# Design review: a nanobody against a histidine phosphatase family protein

The starting design was a 114-residue nanobody modelled against a histidine phosphatase family protein from Actinomycetes. All structures and outcomes described here were computed, and none was measured experimentally.

Target sequence: MTTIFIARHGETVWHAENRYAGVSDITLTEHGLEQARALAAWAKDANLDAVYSSPLQRATTTAGAAAEAANVQLSVDARLMEIDWGQGEGLTRDEMAAAFPAAYESFVANPASSPLPGGESGQAAIERAMPALDEIVLRYPAGRVLVVGHSTLTRLVIATVTGMDLDRYRSTMPHVGNCTLTILRFSPTGTALLGFNLPTS

Starting nanobody: QVQLQESGGGLVQAGGSLRLSCAASGSIASAKFAGWYRQAPGKQREFVAISYRRETAYAGSVKGRFTISRDNAKNTVYLQMNSLEPEDTAVYYCNVILGPSQYWGQGTQVTVSA

Predicted starting complex, target first:
């Protein structure tokens, strides 16, 4: 059995402004760095075999601290990137509603199947992300692995492994805290959700 | 199915520059992600750079020195490598992700002498 801990990266400079960050490569705040240090303190005692990360610097900075503390290698995988918001990148909800009101309304109603203009569907995001998790399971069949990733991708992974309609990820799981843990156990009989949005301390 | 072939590697002195090219046998216009990884002797493959539409991300060790670009009309991904250091010595691999499928090139050797 493989245990995968998925942590959301630390707070970013767009968090305070409520701007959507998908593939945009933005940095952590001072508070985000504090959150990364708290995750690293947890990782030191978590008996991790590896740390994986999205290539976006908010994720690699968070994951790098944890990998160093746990004394394990950091591996970066592009398939773990956040959903691409398309024309919504860097916008607030009010700015989206003003810029493309009909598309925004459809996105709010069906956030996985009706992506923002030029954006990635939830199905497309899962089609790239799940093989990355499967490769981790194959490489660490009895291991404990931390993956530092993103809010929306994490919720889409949870929806996939629980059989939830992908369009329900936001209404069912409206919040994922920075550097909180989601815990998945992969086994031959299936994938268990052992925890969601858990604080490290 | 897409086949990728890297070129432009070679021997260069520290402080020098190289430009890697990755030619794809088919269209990469629909690929969400195109990027570069590298593997030094005795180490695991590590991330270098990724391009997605007009967005880019870089490993911290290469940021400011390396620039990824892509030309969808030519089905080619580029990596401009400036201010090369001996620690940049590795086999460089091109990577493209099309839906659920991940494609890799055969790699090109870059050797940076002191």
């Amino acid at each position: 059995m493989t245990t995968i801990f998925i942590a959301r990266h630390g707070e970013t400079v767009w968090h305070a402004e409520n701007r959507y960050a998908g593939v945009s490569d933005i940095t952590l705040t001072e508070h985000g760095l504090e959150q990364a240090r708290a995750l690293a303190a947890w990782a030191k005692d978590a008996n991790l075999d590896a740390v994986y990360s999205s290539p976006l610097q908010r994720a690699t900075t968070t994951a790098g601290a944890a990998a160093e503390a746990a004394n394990v290698q950091l591996s970066v995988d592009a398939r773990l990137m956040e959903i691409d918001w398309g024309q919504g990148e860097g916008l607030t909800r009010d700015e989206m509603a003003a810029a493309f009101p009909a598309a925004y309304e459809s996105f709010v109603a069906n956030p996985a199947s009706s992506p923002l203009p030029g954006g990635e569907s939830g199905q497309a995001a899962i089609e790239r992300a799940m093989p990355a998790l499967d490769e981790i399971v194959l490489r660490y069949p009895a291991g404990r692995v931390l993956v530092v990733g993103h809010s929306t991708l994490t919720r889409l992974v949870i929806a996939t492994v629980t059989g939830m309609d992908l369009d329900r990820y936001r209404s069912t799981m409206p919040h994922v805290g920075n550097c909180t843990l989601t815990i998945l156990r992969f086994s031959p009989t299936g994938t268990a959700l052992l925890g969601f949005n858990l604080p490290t301390s | 199915q897409v086949q990728l072939q890297e070129s432009g590697g070679g021997l260069v002195q520290a402080g020098g520059s190289l430009r890697l090219s990755c030619a794809a046998s088919g269209s990469i216009a629909s690929a969400k992600f195109a990027g570069w990884y590298r593997q030094a002797p005795g180490k695991q493959r590590e991330f270098v750079a990724i391009s997605y539409r007009r967005e880019t991300a870089y490993a911290g060790s290469v940021k400011g020195r390396f620039t990824i670009s892509r030309d969808n009309a030519k089905n080619t991904v580029y990596l401009q490598m400036n201010s090369l250091e001996p620690e940049d010595t590795a086999v460089y691999y091109c990577n493209v992700i099309l839906g659920p499928s991940q494609y890799w090139g055969q790699g090109t050797q870059v050797t940076v002498s002191a």

Numbering is sequential along each chain. In the binder's CDR2, Ile50 lay against target Pro55 and Ala78, while Tyr52 and Arg53 both engaged target Asp84. CDR1 set Phe33 against target Met81 and Arg128, and CDR3 brought Ile97 and Gln102 onto target Arg79. From the framework, Phe47 covered target Pro55 and Val76, Tyr37 hydrogen-bonded to the backbone of target Ala78, and Gln44 bonded to target Gln73 and Arg139.

## Tryptophan in place of Gly99

With tryptophan in place of Gly99, the modelled complex seemed more loosely bound. This CDR3 glycine had only grazed target Arg128, and the variant could not be placed reliably. The large ring may have lacked room, or the loop may have needed glycine's flexibility.

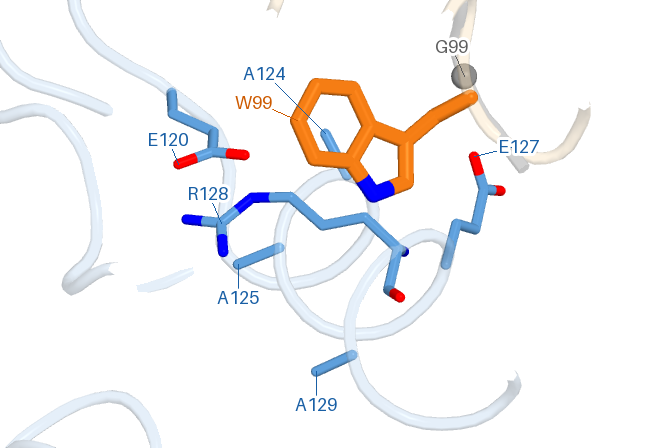
Tryptophan (orange) in place of Gly99 (gray), laid onto the earlier pose near target Ala124, Glu127 and Arg128 (blue). These views use one predicted model apiece and draw its polar contacts as dashes; some don't hold up in repeat predictions, and the text doesn't count them.

## Tyrosine in place of Arg53

By the model's reckoning, the variant with tyrosine in place of Arg53 was a weaker binder than the running best, still the starting design. The arginine had formed a salt bridge with target Asp84 and a hydrogen bond to the backbone of target Gly118. No dependable pose emerged, but losing the positive charge was a plausible cause.

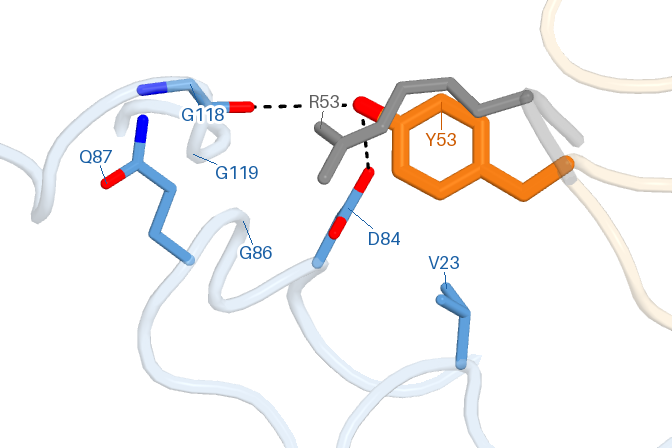
Tyrosine in place of Arg53, near target Asp84, Gly86 and Gly118.

## Glutamine in place of Lys32, methionine in place of Ile50

What glutamine in place of Lys32 and methionine in place of Ile50 produced was essentially unaltered predicted binding. In CDR1, Gln32 hydrogen-bonded to target Glu120, which the lysine had scarcely reached. Binder Met50 kept contact with target Pro55 but traded Ala78 for Met81. The mutations may have been individually neutral or offset each other, and neither was kept.

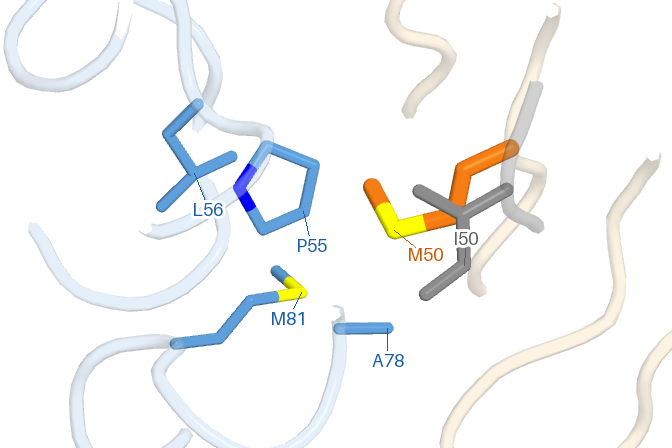
Methionine in place of Ile50, near target Pro55, Ala78 and Met81.

## Tryptophan in place of Tyr52

Applied to the running best, tryptophan in place of Tyr52 favored predicted binding. The tyrosine had touched target Val23 and hydrogen-bonded to Asp84. Tryptophan bonded instead to the backbone of target Val23 and spread across Val23, Asp25, Leu56 and Met81. That broader coverage apparently outweighed contacts lost by binder Gln44, Arg53 and Glu55, and the variant became the running best.

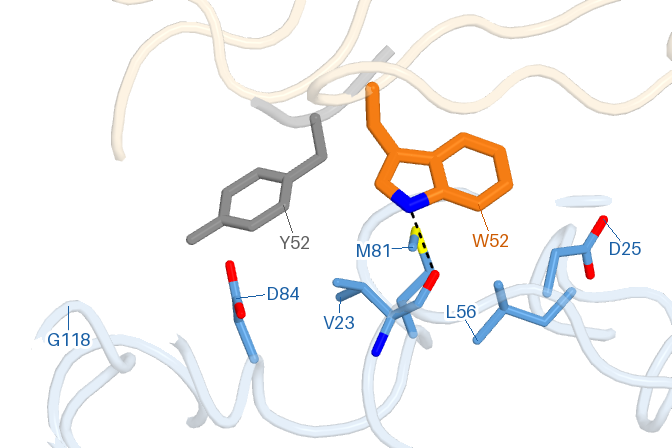
Tryptophan in place of Tyr52, near target Val23, Asp25, Leu56 and Met81.

## Valine in place of Phe33, proline in place of Ile50

With valine in place of Phe33 and proline in place of Ile50, the modelled complex seemed far more loosely bound. The original pair had covered target Pro55, Ala78 and Met81, whereas the variant's placement was uncertain. Valine offers less nonpolar surface and proline can disrupt a strand, so either could have been responsible.

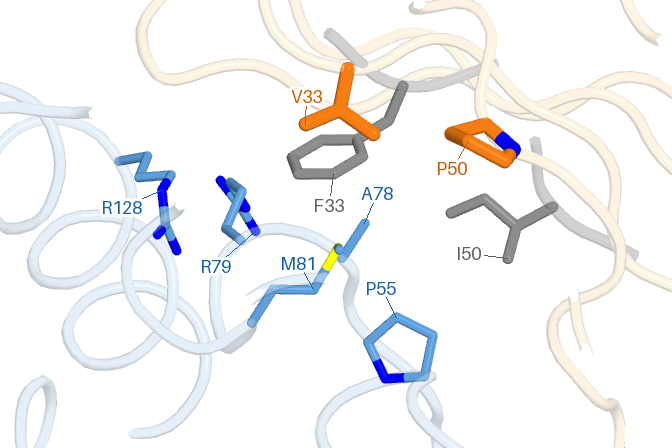
Valine in place of Phe33 and proline in place of Ile50, near target Pro55, Ala78 and Met81.

## Tyrosine in place of Phe33, leucine in place of Thr56

The model judged the variant with tyrosine in place of Phe33 and leucine in place of Thr56 a weaker binder than the running best. Phe33 had rested on target Ala78 and Met81, while Thr56 in CDR2 only brushed target Asp25. A hydroxyl might suit that nonpolar patch poorly, but there was no trustworthy pose and neither mutation was tested alone.

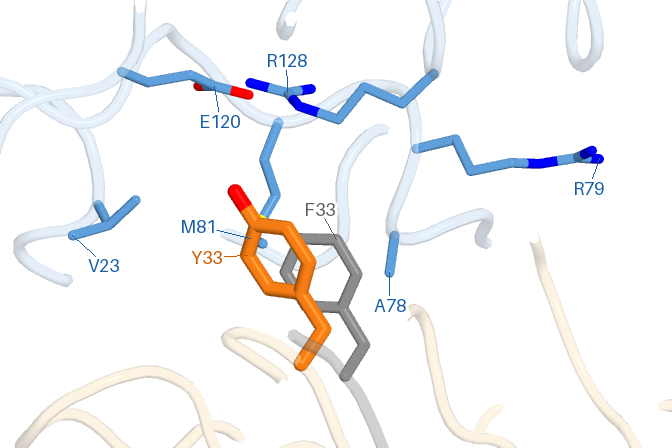
Tyrosine in place of Phe33, near target Ala78, Met81 and Arg128.

## Threonine in place of Ile97, proline in place of Gln102

Threonine in place of Ile97 and proline in place of Gln102 produced far weaker predicted binding. Ile97 had leaned on target Arg79, and Gln102 had lightly touched target Arg79 and Glu135. The new contacts could not be established. Added polarity at one position or a constrained backbone at the other may have unsettled CDR3.

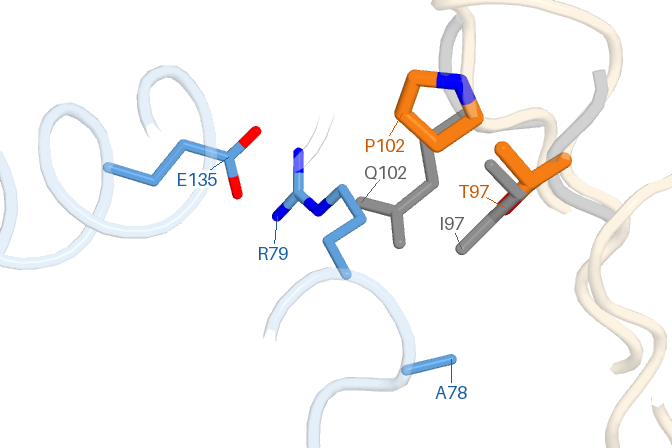
Threonine in place of Ile97 and proline in place of Gln102, laid onto the earlier pose near target Ala78, Arg79 and Glu135.

## Arginine in place of Phe33

Applied to the running best, arginine in place of Phe33 strongly disfavored predicted binding. No reliable arrangement was found. A charged group was probably a poor substitute for the ring against target Ala78 and Met81, particularly with target Arg79 and Arg128 nearby.

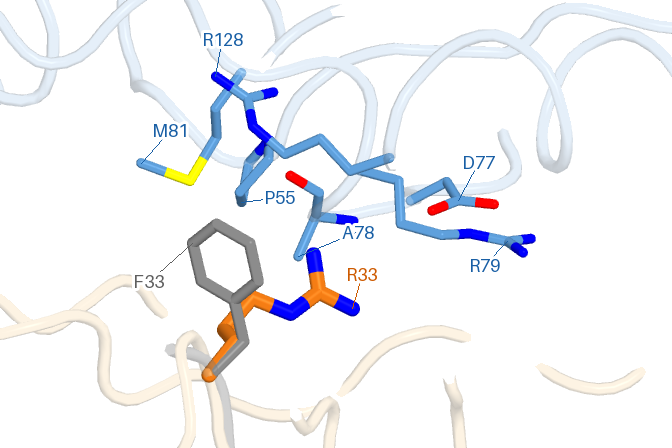
Arginine in place of Phe33, laid onto the earlier pose near target Ala78, Arg79, Met81 and Arg128.

## Serine in place of Phe33

With serine in place of Phe33, the modelled complex seemed much more loosely bound, and its geometry was uncertain. A small polar side chain presumably could not cover target Ala78 and Met81. Together, the variants at this position suggested a need for a large, fully nonpolar group.

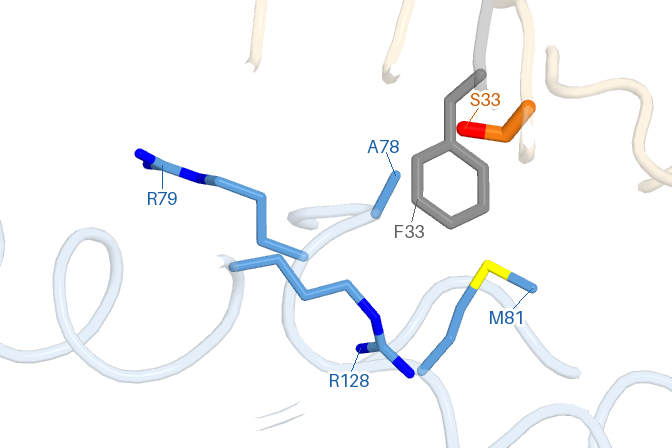
Serine in place of Phe33, near target Ala78, Arg79 and Met81.

## Valine in place of Ile97

By the model's reckoning, the variant with valine in place of Ile97 was a stronger binder than the running best, and it was carried forward. Valine keeps isoleucine's branched, nonpolar character with one carbon fewer. Both lay against target Arg79, so the contacts did not explain the gain.

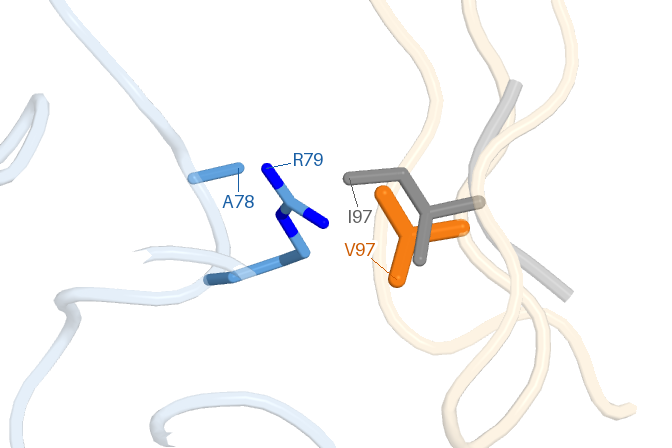
Valine in place of Ile97, near target Ala78 and Arg79.

## Lysine in place of Gln102

What lysine in place of Gln102 produced was much weaker predicted binding. The glutamine had sat against target Arg79. Repulsion between two positive side chains was a reasonable inference, though the pose was too uncertain to confirm it.

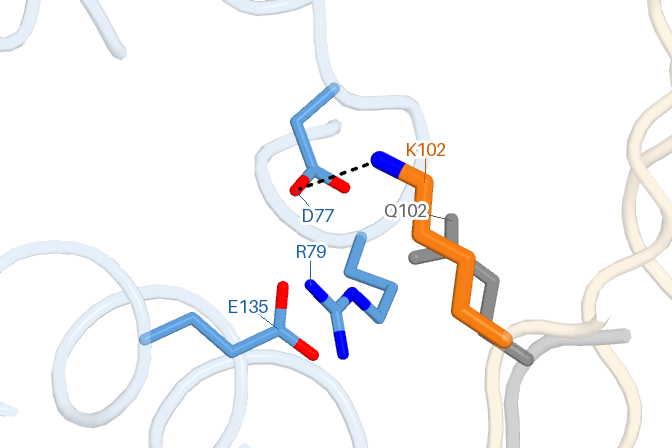
Lysine in place of Gln102, near target Asp77, Arg79 and Glu135.

## Valine in place of Ile50

Applied to the running best, valine in place of Ile50 strongly favored predicted binding and was kept. Isoleucine had touched target Pro55 and Ala78, while valine touched only Pro55. The shorter side chain may have let its neighbors settle more closely, but the contacts alone did not account for so large a gain.

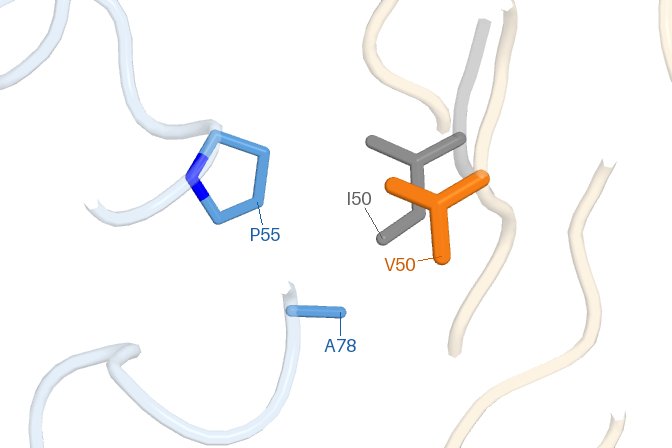
Valine in place of Ile50, near target Pro55 and Ala78.

## Valine in place of Pro100

With valine in place of Pro100, the modelled complex seemed far more loosely bound. Both residues met target Glu127 from CDR3, leaving the loss unexplained by contacts. Valine's branching close to the backbone may have suited the loop's shape poorly.

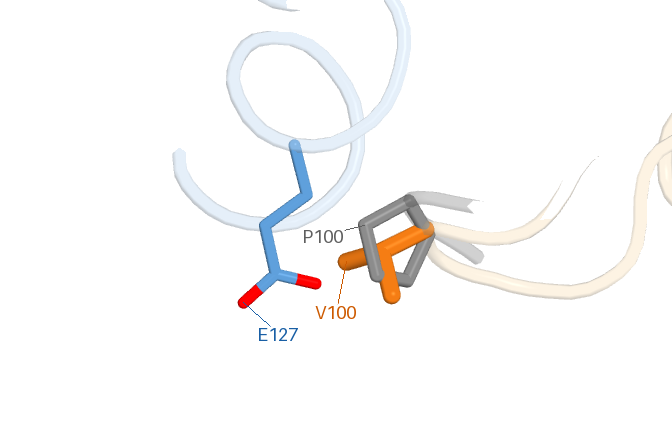
Valine in place of Pro100, near target Glu127.

## Threonine in place of Trp52, isoleucine in place of Ala57

The model rated the variant with threonine in place of Trp52 and isoleucine in place of Ala57 a stronger binder, making it the running best. Of tryptophan's contacts with target Val23, Leu56 and Met81, threonine retained only Met81. Further along CDR2, isoleucine reached target Asp25, Pro55 and Leu56, where alanine had met only Pro55.

Elsewhere, binder Lys32 exchanged a salt bridge with target Asp84 for contact with Glu120, and binder Tyr37 moved its hydrogen bond from the backbone of target Val76 to that of Ala78. Binder Phe33 gained target Arg79, while binder Val50 left target Pro55. Redistributing bulk within CDR2 may have improved the fit, but neither mutation could be credited alone.

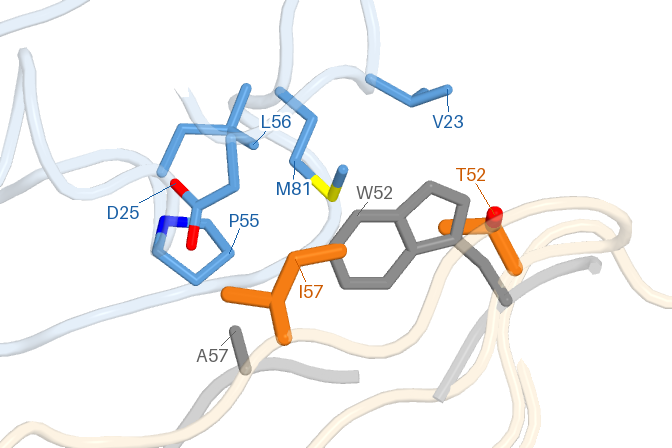
Threonine in place of Trp52 and isoleucine in place of Ala57, near target Asp25, Pro55, Leu56 and Met81.

## Arginine in place of Pro100

Arginine in place of Pro100 produced about the same predicted binding and was not kept. Like proline, it lay against target Glu127, with no salt bridge evident, while binder Arg53 gained a hydrogen bond to the backbone of target Gly118. Proline's ring therefore appeared not to be essential here.

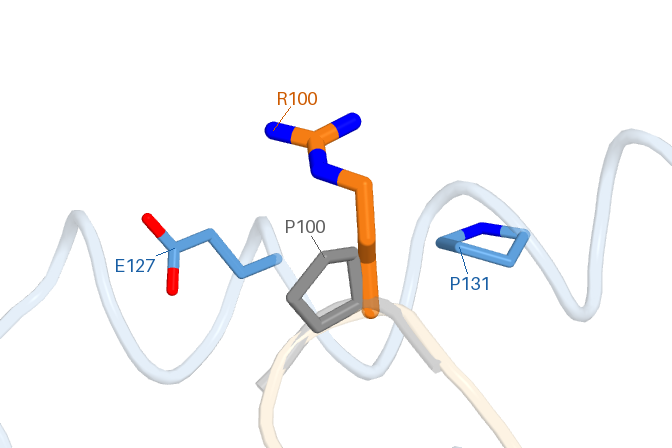
Arginine in place of Pro100, near target Glu127 and Pro131.

## The final design

The best design carried valine in place of Ile50, threonine in place of Tyr52, isoleucine in place of Ala57 and valine in place of Ile97. It was predicted to bind far better than the start, with a confidently modelled interface.

Final nanobody: QVQLQESGGGLVQAGGSLRLSCAASGSIASAKFAGWYRQAPGKQREFVAVSTRRETIYAGSVKGRFTISRDNAKNTVYLQMNSLEPEDTAVYYCNVVLGPSQYWGQGTQVTVSA

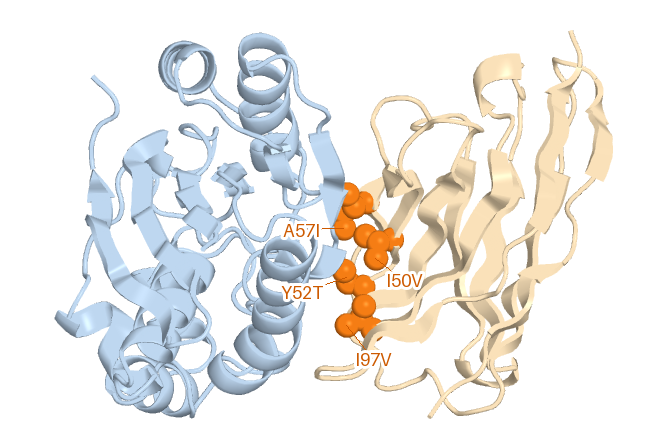
The whole final complex, with the target pale blue, the binder pale orange and side chains that differ from the start as orange spheres.

## What this target wants from a binder

The predictions favored well-fitted nonpolar contact with target Pro55, Leu56, Ala78 and Met81. Binder Phe33 appeared central, since every variant replacing it fared worse. Compact valines were preferred to isoleucines at binder positions 50 and 97, and Thr52 with Ile57 was favored as a pair. Framework Tyr37, Gln44 and Phe47 contributed contacts but were never varied.

Around that patch, the predictions favored a CDR2 arginine near target Asp84 and Gly118, a role held by binder Arg53 at the start and Arg54 in the final model. They also favored neutral Gln102 beside target Arg79, and accepted proline or arginine at binder position 100. The single mutations they argued against were arginine or serine at binder position 33, tyrosine at 53, tryptophan at 99, valine at 100 and lysine at 102. Prolines at 50 and 102 were also suspect, though each was tried only alongside another mutation.